Designing a minibinder against an actinomycete DUF3558 protein

A surface that mixes charged, amide and aromatic side chains asks a binder to cover the greasy parts while finding partners for the polar groups it strips of water. The site on this target, a DUF3558 domain-containing protein from Actinomycetes, poses that problem across strands, loops and a helix. All structures and binding effects here are computed predictions, and experiments might show otherwise.

The target sequence is MPEPPTAVTGIPVSWIERTTQGWPDSDGHGATMPVLGRGDCLLADAPPELLGRTAEITDVGWGPYGDDSASDTAFRYVCDLWAPDAYAGSLQLIKTGSDDQARETVEQFTDQPSTDVQDNSVETVQSGELDVQVLSRWYPTNPQGEYQALYFDEAAGAIAVLEVNSLDEDQYGQLSPRQVADALVASFSES

The starting binder, 63 residues long, is MILIIYFFYKDKGKEKKITVELDIPDDLTEEEVKKIALLERAEMKRKLNNINVSYVFEVEPSQ

Folding the sequences together gives this model.
């Protein structure tokens, strides 16, 4: 008898457990910035399918988050996404040290008005049962774009972010906030 | 060529700017320059511990 599919309810406990276990002994603990190197991503085995090219996860590691670089509770874990010859984005987990830090992080993410050098919009996309904040950013002067999908898991005290970069208007226009939100949430089911 | 990148971010609610200059080969295409600038932004986001770093860049001849 096949097992019924498990609904995605939030950031996987395994993401929290693996990254928390590794944080104190990581090269990023006590550092001033994330320290990345070759390794297996603790969050996902493969890059999101939406990248449209043969992307890989190649560089991973921990860094501080917030003012205390050796905090027992707050850190970020980053997996860089690469396509041949190009940085394609990242998948990351932020473990926050307090509810206030988490709320400030989400507020800063959503408060991104357009400027004379970037066209920004932020919208909430419901993916399954989860509300995902998606930033769409276009750089008209240096034509290129990016999408960032953010999910705040309040019960876990953690934030997940998927960044996807576009090198030109065609790549940017082939994606949508819905697709990037869905890609983030999909990563929660098989990480 | 000289690639000049202007990074913009907020730190504790205050607007900040960092400028970086890189010597790059003179024969790079616009696409290749964009890839370098994009990588530099990714590195800056890590250095600043900030997911919201934006930029603009320009290229000038070195001689």
């Amino acid at each position: 008898m096949p097992e019924p599919p498990t609904a995605v309810t939030g950031i996987p406990v395994s993401w929290i457990e693996r990254t928390t276990q590794g944080w104190p002994d990581s090269d990023g603990h006590g550092a001033t910035m994330p320290v990345l190197g070759r390794g297996d991503c603790l969050l996902a085995d493969a890059p999101p399918e939406l990248l449209g090219r043969t992307a890989e996860i190649t560089d991973v590691g921990w860094g501080p988050y917030g003012d205390d670089s050796a905090s027992d509770t707050a850190f970020r874990y980053v997996c860089d996404l690469w396509a041949p010859d190009a940085y394609a984005g990242s998948l990351q987990l932020i473990k926050t040290g307090s509810d206030d830090q988490a709320r400030e992080t989400v507020e800063q993410f959503t408060d991104q008005p357009s400027t004379d050098v970037q066209d920004n919009s932020v919208e909430t996309v419901q993916s399954g049962e989860l509300d995902v904040q998606v930033l769409s950013r276009w750089y008209p002067t240096n034509p290129q774009g990016e999408y960032q999908a953010l999910y705040f898991d309040e019960a876990a005290g953690a934030i997940a972010v998927l960044e996807v970069n576009s090198l030109d208007e065609d790549q940017y226009g082939q994606l949508s906030p819905r697709q990037v939100a869905d890609a983030l949430v999909a990563s929660f089911s098989e990480s | 060529m000289i690639l000049i990148i202007y990074f913009f971010y907020k730190d504790k609610g205050k607007e900040k700017k960092i400028t970086v200059e890189l010597d790059i080969p003179d024969d790079l295409t616009e696409e290749e320059v964009k890839k370098i600038a994009l990588l530099e932004r990714a590195e800056m986001k890590r250095k600043l511990n900030n997911i919201n770093v934006s930029y603009v860049f320009e290229v000038e001849p070195s001689q």

Each step alters the reference, meaning the best design so far, and is compared with it.

Step 1 changes binder lysine 45 to phenylalanine and serine 54 to aspartate. Lys45, in the first helix, forms a salt bridge with target Glu163, while Ser54, in the third strand, hydrogen bonds to target Gln118 and rests against Tyr139. With both installed, the design is predicted to be a far inferior binder, and the reference stands. The variant cannot be placed reliably on the target. Losing the charge pair or adding a carboxylate at the interface could each be costly, but the two effects cannot be separated.

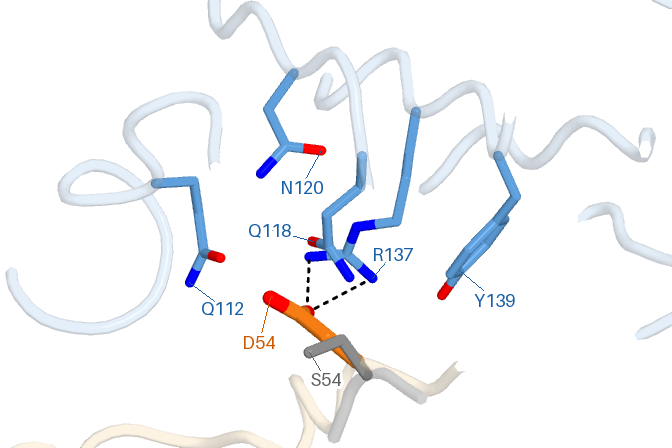
Binder serine 54 to aspartate, with the old side chain in gray, the new one in orange, and target Gln118, Arg137 and Tyr139 in blue. The close-ups each come from a single predicted structure, whose polar contacts are dashed; the description keeps to bonds found in a majority of the models.

Step 2 changes alanine 42 to serine in the binder's helix, where the methyl group lies against target Tyr87. Once serine is introduced, modelled binding becomes neither appreciably tighter nor weaker, so alanine stays. Ser42 meets the same ring, which suggests that an added hydroxyl fits but brings little benefit.

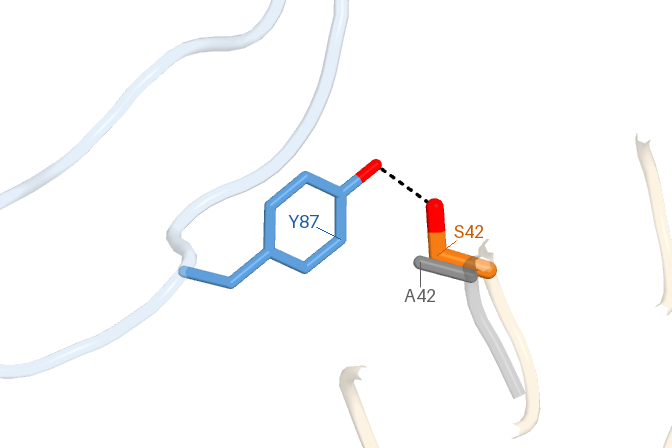
Binder alanine 42 to serine, beside target Tyr87.

Step 3 changes binder leucine 38 to phenylalanine, one helical turn earlier. The leucine sits against target Tyr87 and Asn165. After this change, the predicted affinity is far lower, and leucine is kept. No dependable bound arrangement emerges, perhaps because a rigid ring cannot fit the space that the branched leucine occupies.

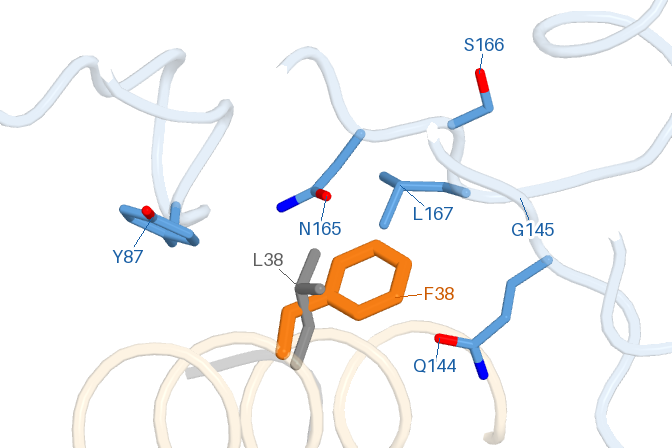
Binder leucine 38 to phenylalanine, with target Tyr87, Asn165 and Leu167.

Step 4 changes tyrosine 55 to tryptophan in the binder's third strand. The tyrosine lies against target Tyr139 and Gln144 and hydrogen bonds to the latter. The computed verdict on binding is that it worsens, and the change is dropped. Tryptophan touches both residues but lacks the hydrogen bond, and binder Leu38 loses contact with target Tyr87. Tyrosine probably offers a pairing of shape and polarity that the larger ring cannot reproduce.

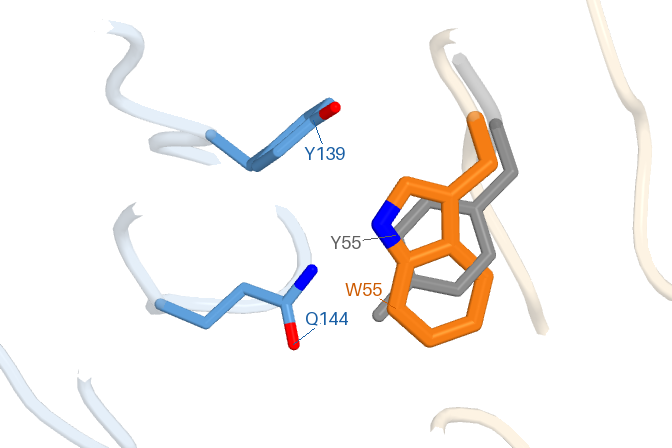
Binder tyrosine 55 to tryptophan, with target Tyr139 and Gln144.

Step 5 changes binder alanine 42 to phenylalanine and tyrosine 55 to valine. The alanine touches target Tyr87, and the tyrosine engages target Tyr139 and Gln144. Binding after this pair is expected to be far weaker, and neither is kept. The complex is too uncertain for its contacts to be read. Crowding at the helix and loss of the strand's aromatic contact are both plausible causes.

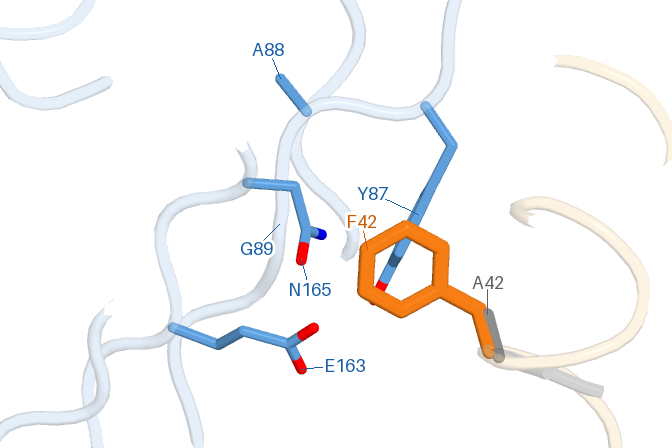
Binder alanine 42 to phenylalanine, with the variant laid onto the reference pose near target Tyr87, Ala88, Gly89 and Glu163.

Step 6 changes asparagine 52 to serine in the binder loop between the helix and the third strand. The asparagine lies against target Phe109 and Gln112 and hydrogen bonds to Gln112. This change improves predicted affinity, and the variant becomes the reference. Ser52 only grazes target Gln108, Gln112 and Arg137, so its contacts do not explain the gain. A smaller side chain may let the loop settle more comfortably.

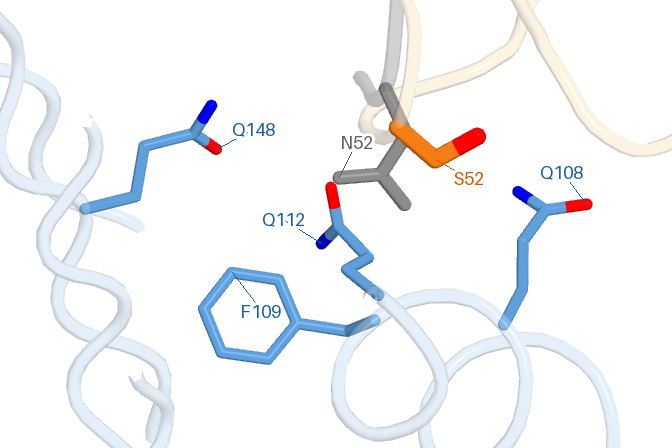
Binder asparagine 52 to serine, with target Gln108, Phe109 and Gln112.

Step 7 changes binder serine 54 to glutamine. In the new reference, this serine hydrogen bonds to target Gln118 and nestles against Arg137 and Tyr139. With glutamine installed, the design is predicted to be an inferior binder, so serine remains. Gln54 still bonds to target Gln118 and touches Arg137, but leaves Tyr139. Binder Lys10 also loses its hydrogen bond to the backbone of target Asp111, and binder Leu39 parts from target Trp82. The longer side chain may keep its polar partner only by shifting the binder.

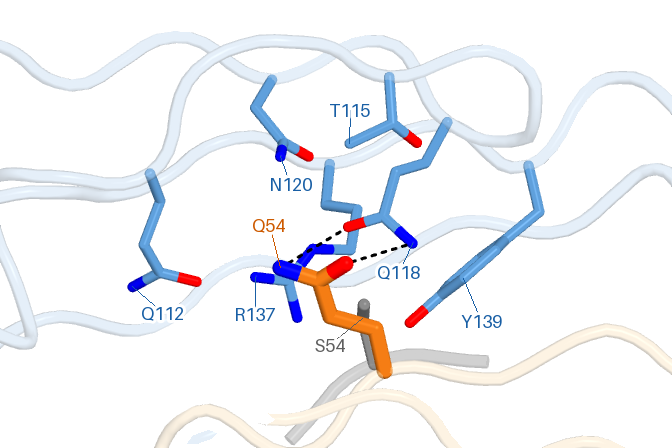
Binder serine 54 to glutamine, with target Gln118, Arg137 and Tyr139.

Step 8 changes phenylalanine 57 to asparagine in the binder's third strand. The phenylalanine rests on target Asn142, and its backbone hydrogen bonds to that residue. Once asparagine is introduced, modelled binding becomes weaker, and the change is discarded. Asn57 keeps the backbone bond and adds a side-chain bond to Asn142, but the ring's packing is gone. Binder Leu38 also loses target Tyr87, and binder Asn49 loses its bond to the backbone of target Pro64. The new hydrogen bond, which must compete with water, apparently cannot replace an aromatic surface.

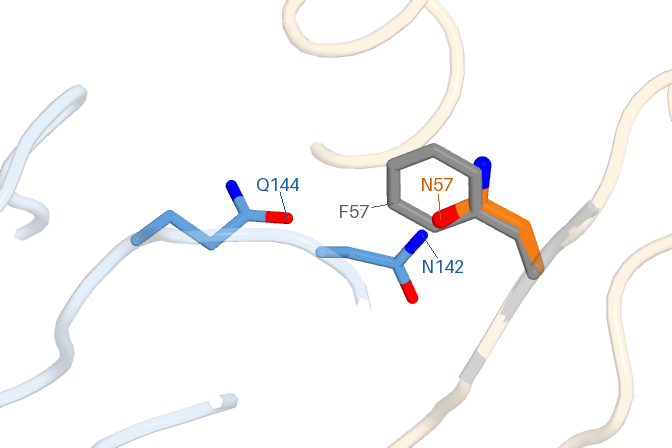
Binder phenylalanine 57 to asparagine, with target Asn142 and Gln144.

Step 9 changes binder alanine 42 to phenylalanine on its own, replacing the methyl group that meets target Tyr87. After this change, the computed affinity is far lower, and alanine is retained. The ring reaches target Ala88, Gly89 and Glu163. Along the helix, binder Lys35 moves from target Ala86 to Trp82, while binder Leu38 and Leu39 lose target Tyr87 and Trp82, respectively. Bulk here seems to lever the helix out of place, which may also have contributed in step 5.

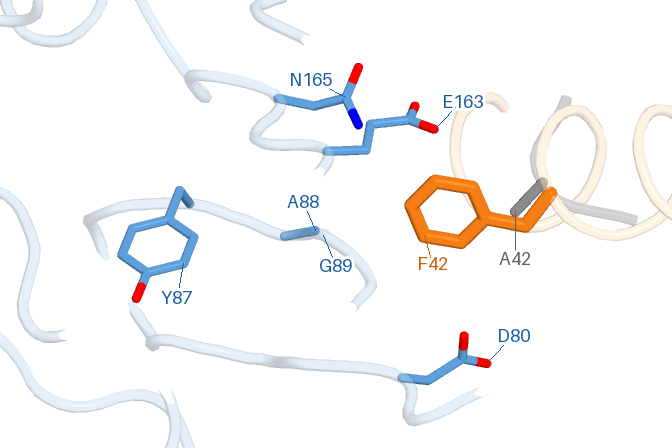
Binder alanine 42 to phenylalanine, with target Tyr87, Ala88, Gly89 and Glu163.

Step 10 changes binder isoleucine 51 to phenylalanine and phenylalanine 57 to tyrosine. Ile51, in the loop, touches target Phe109, and Phe57 rests on target Asn142. Binding after these changes is predicted to be stronger, and both enter the reference. Phe51 contacts target Thr105, Phe109, Leu150 and Val161, and its backbone bonds to target Arg137. Tyr57 preserves the Asn142 contacts. Among other shifts, binder Arg46 gains a hydrogen bond to target Tyr87, while binder Lys10 and Asn49 lose bonds to the target backbone. Deeper reach into a hydrophobic patch may help, although neither change can be credited alone.

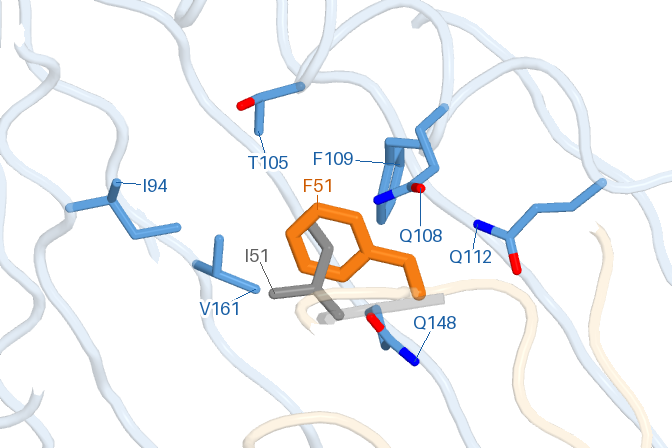
Binder isoleucine 51 to phenylalanine, with target Thr105, Phe109, Gln148 and Val161.

Step 11 changes binder phenylalanine 51 to leucine, replacing the ring that spans target Thr105, Phe109, Leu150 and Val161. The change improves computed affinity and is carried forward. Leucine keeps target Phe109 and Val161, and its backbone bonds to target Gln148. Binder Asn50 gains a hydrogen bond to target Gln108, binder Arg41 trades packing against target Tyr139 for Glu146, and binder Lys45 is no longer close to the like-charged target Arg137. Leucine likely covers enough of the patch while letting nearby polar groups align better.

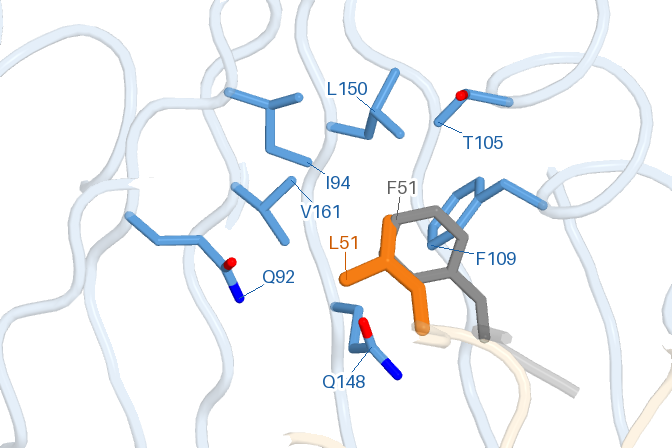
Binder phenylalanine 51 to leucine, with target Phe109, Gln148, Leu150 and Val161.

Step 12 changes binder serine 54 to isoleucine. The serine still bonds to target Gln118 and lies against Arg137 and Tyr139. With isoleucine installed, the design is expected to be a far inferior binder, and the reference holds. Ile54 touches the same residues, but its side chain cannot hydrogen bond. The bonds from binder Asn50 to target Gln108 and from binder Tyr57 to target Gln144 also disappear, and binder Arg41 now sits near the positive target Arg137. Taken with the glutamine result, this suggests that the position needs both small size and polarity.

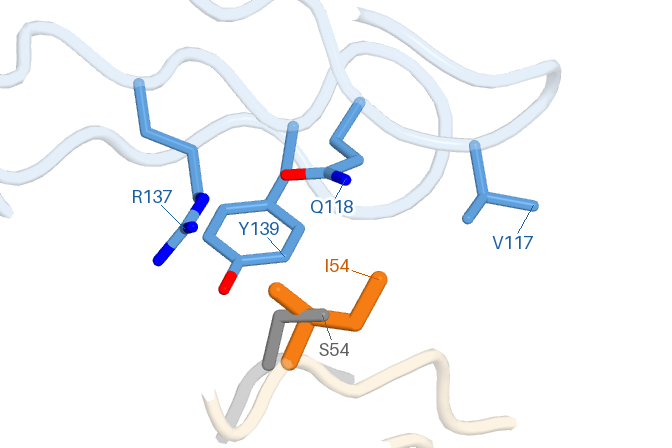
Binder serine 54 to isoleucine, with target Val117, Gln118, Arg137 and Tyr139.

Step 13 changes binder alanine 42 to glycine and tyrosine 57 to phenylalanine. Ala42 touches target Tyr87, while Tyr57 engages target Asn142 and, in this reference, hydrogen bonds to target Gln144. Once both are introduced, modelled binding becomes weaker, so neither is adopted. Glycine scarcely reaches Tyr87, and phenylalanine keeps Asn142 but loses the Gln144 bond. The missing methyl, a more flexible helix or the missing hydroxyl could each be responsible.

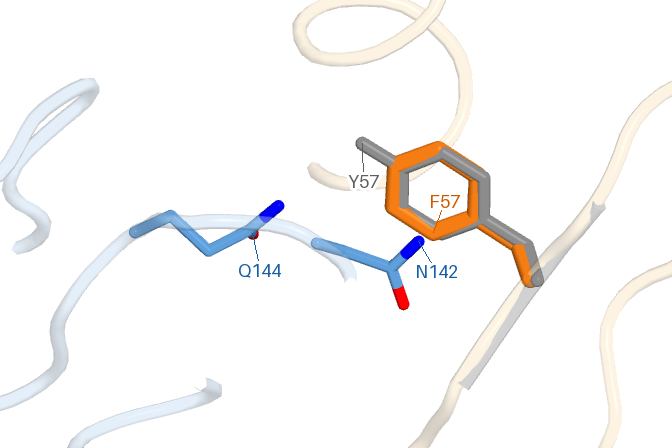
Binder tyrosine 57 to phenylalanine, with target Asn142 and Gln144.

Step 14 changes serine 52 to proline in the binder's loop, where serine lightly brushes target Gln108, Gln112 and Arg137. After this change, the predicted affinity is far lower, and serine stays. Proline presses against target Gln108, Phe109 and Gln112, and the backbone of binder Val53 gains a bond to target Arg137. However, binder Arg41 loses its packing against target Glu146, binder Lys45 loses its salt bridge to that residue, and binder Asn50 loses its bond to target Gln108. Proline's constrained backbone probably reshapes the loop at its neighbors' expense.

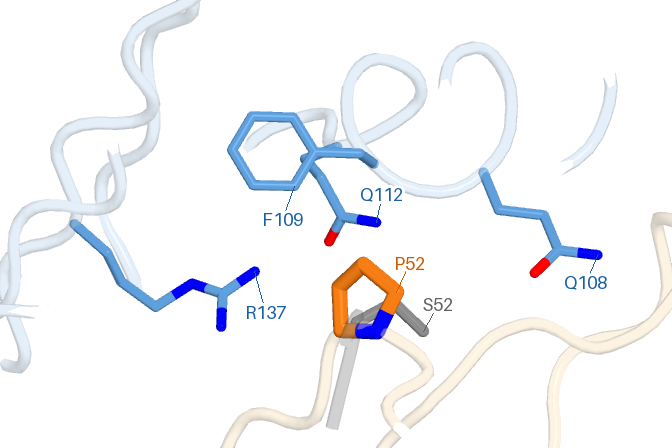
Binder serine 52 to proline, with target Gln108, Phe109, Gln112 and Arg137.

Step 15 changes binder lysine 45 to histidine. The lysine forms salt bridges from the helix to target Glu146 and Glu163. The computed verdict is worsened binding, and lysine is kept. Histidine makes only glancing contact with target Arg76 and Gln92. Binder Leu51 picks up target Ile94, but binder Arg41 loses its hydrogen bonds to target Tyr139 and Asn165. Being shorter and mostly uncharged, histidine likely cannot satisfy the glutamates.

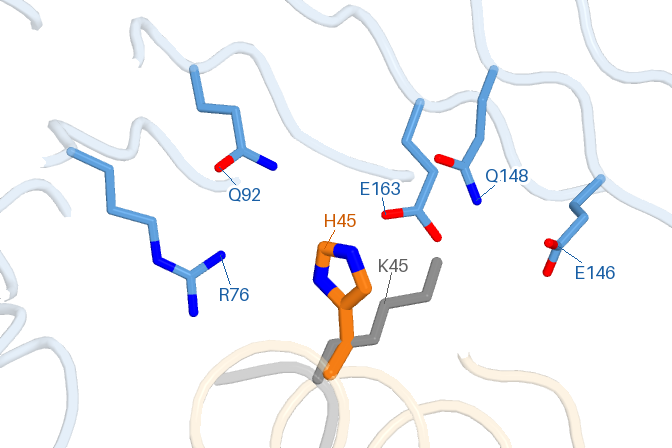
Binder lysine 45 to histidine, with target Arg76, Gln92, Glu146 and Glu163.

The best design overall comes from step 11 and carries isoleucine 51 to leucine, asparagine 52 to serine and phenylalanine 57 to tyrosine. It is predicted to bind far better than the start, and its interface is modelled with confidence.

Its sequence is MILIIYFFYKDKGKEKKITVELDIPDDLTEEEVKKIALLERAEMKRKLNNLSVSYVYEVEPSQ

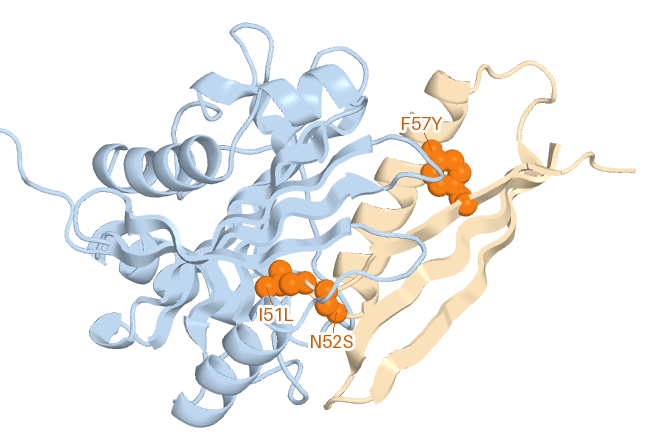
The whole final complex, with the target in pale blue, the binder in pale orange and the side chains that differ from the start as orange spheres.

The predictions favor a binder whose helix lies close against target Trp82 and Tyr87, with leucines at 38 and 39 and a small residue, alanine or serine, at 42. They also favor long, positive side chains facing target Glu146 and Glu163, supplied by binder Arg41 and Lys45. Salt bridges from binder Lys10 to target Asp111 and from binder Arg46 to target Asp80 add to the modelled interface, although these two positions, like 39 and 41, are untested by substitution.

In the binder's loop, the predictions favor leucine at 51 against target Phe109 and Val161, followed by a small serine at 52. Along the strand, they favor serine at 54 for target Gln118, tyrosine at 55 for target Tyr139 and Gln144, and an aromatic ring at 57 over target Asn142. Tyrosine at 57 can also bond to Gln144, though its advantage over phenylalanine is not isolated. The predictions argue against phenylalanine at 38 or 42, loss of the positive charge at 45, proline at 52, larger side chains at 54, tryptophan at 55 and a small amide at 57. Extra contact at one position is a poor guide here when it comes at the cost of packing and polar pairings elsewhere.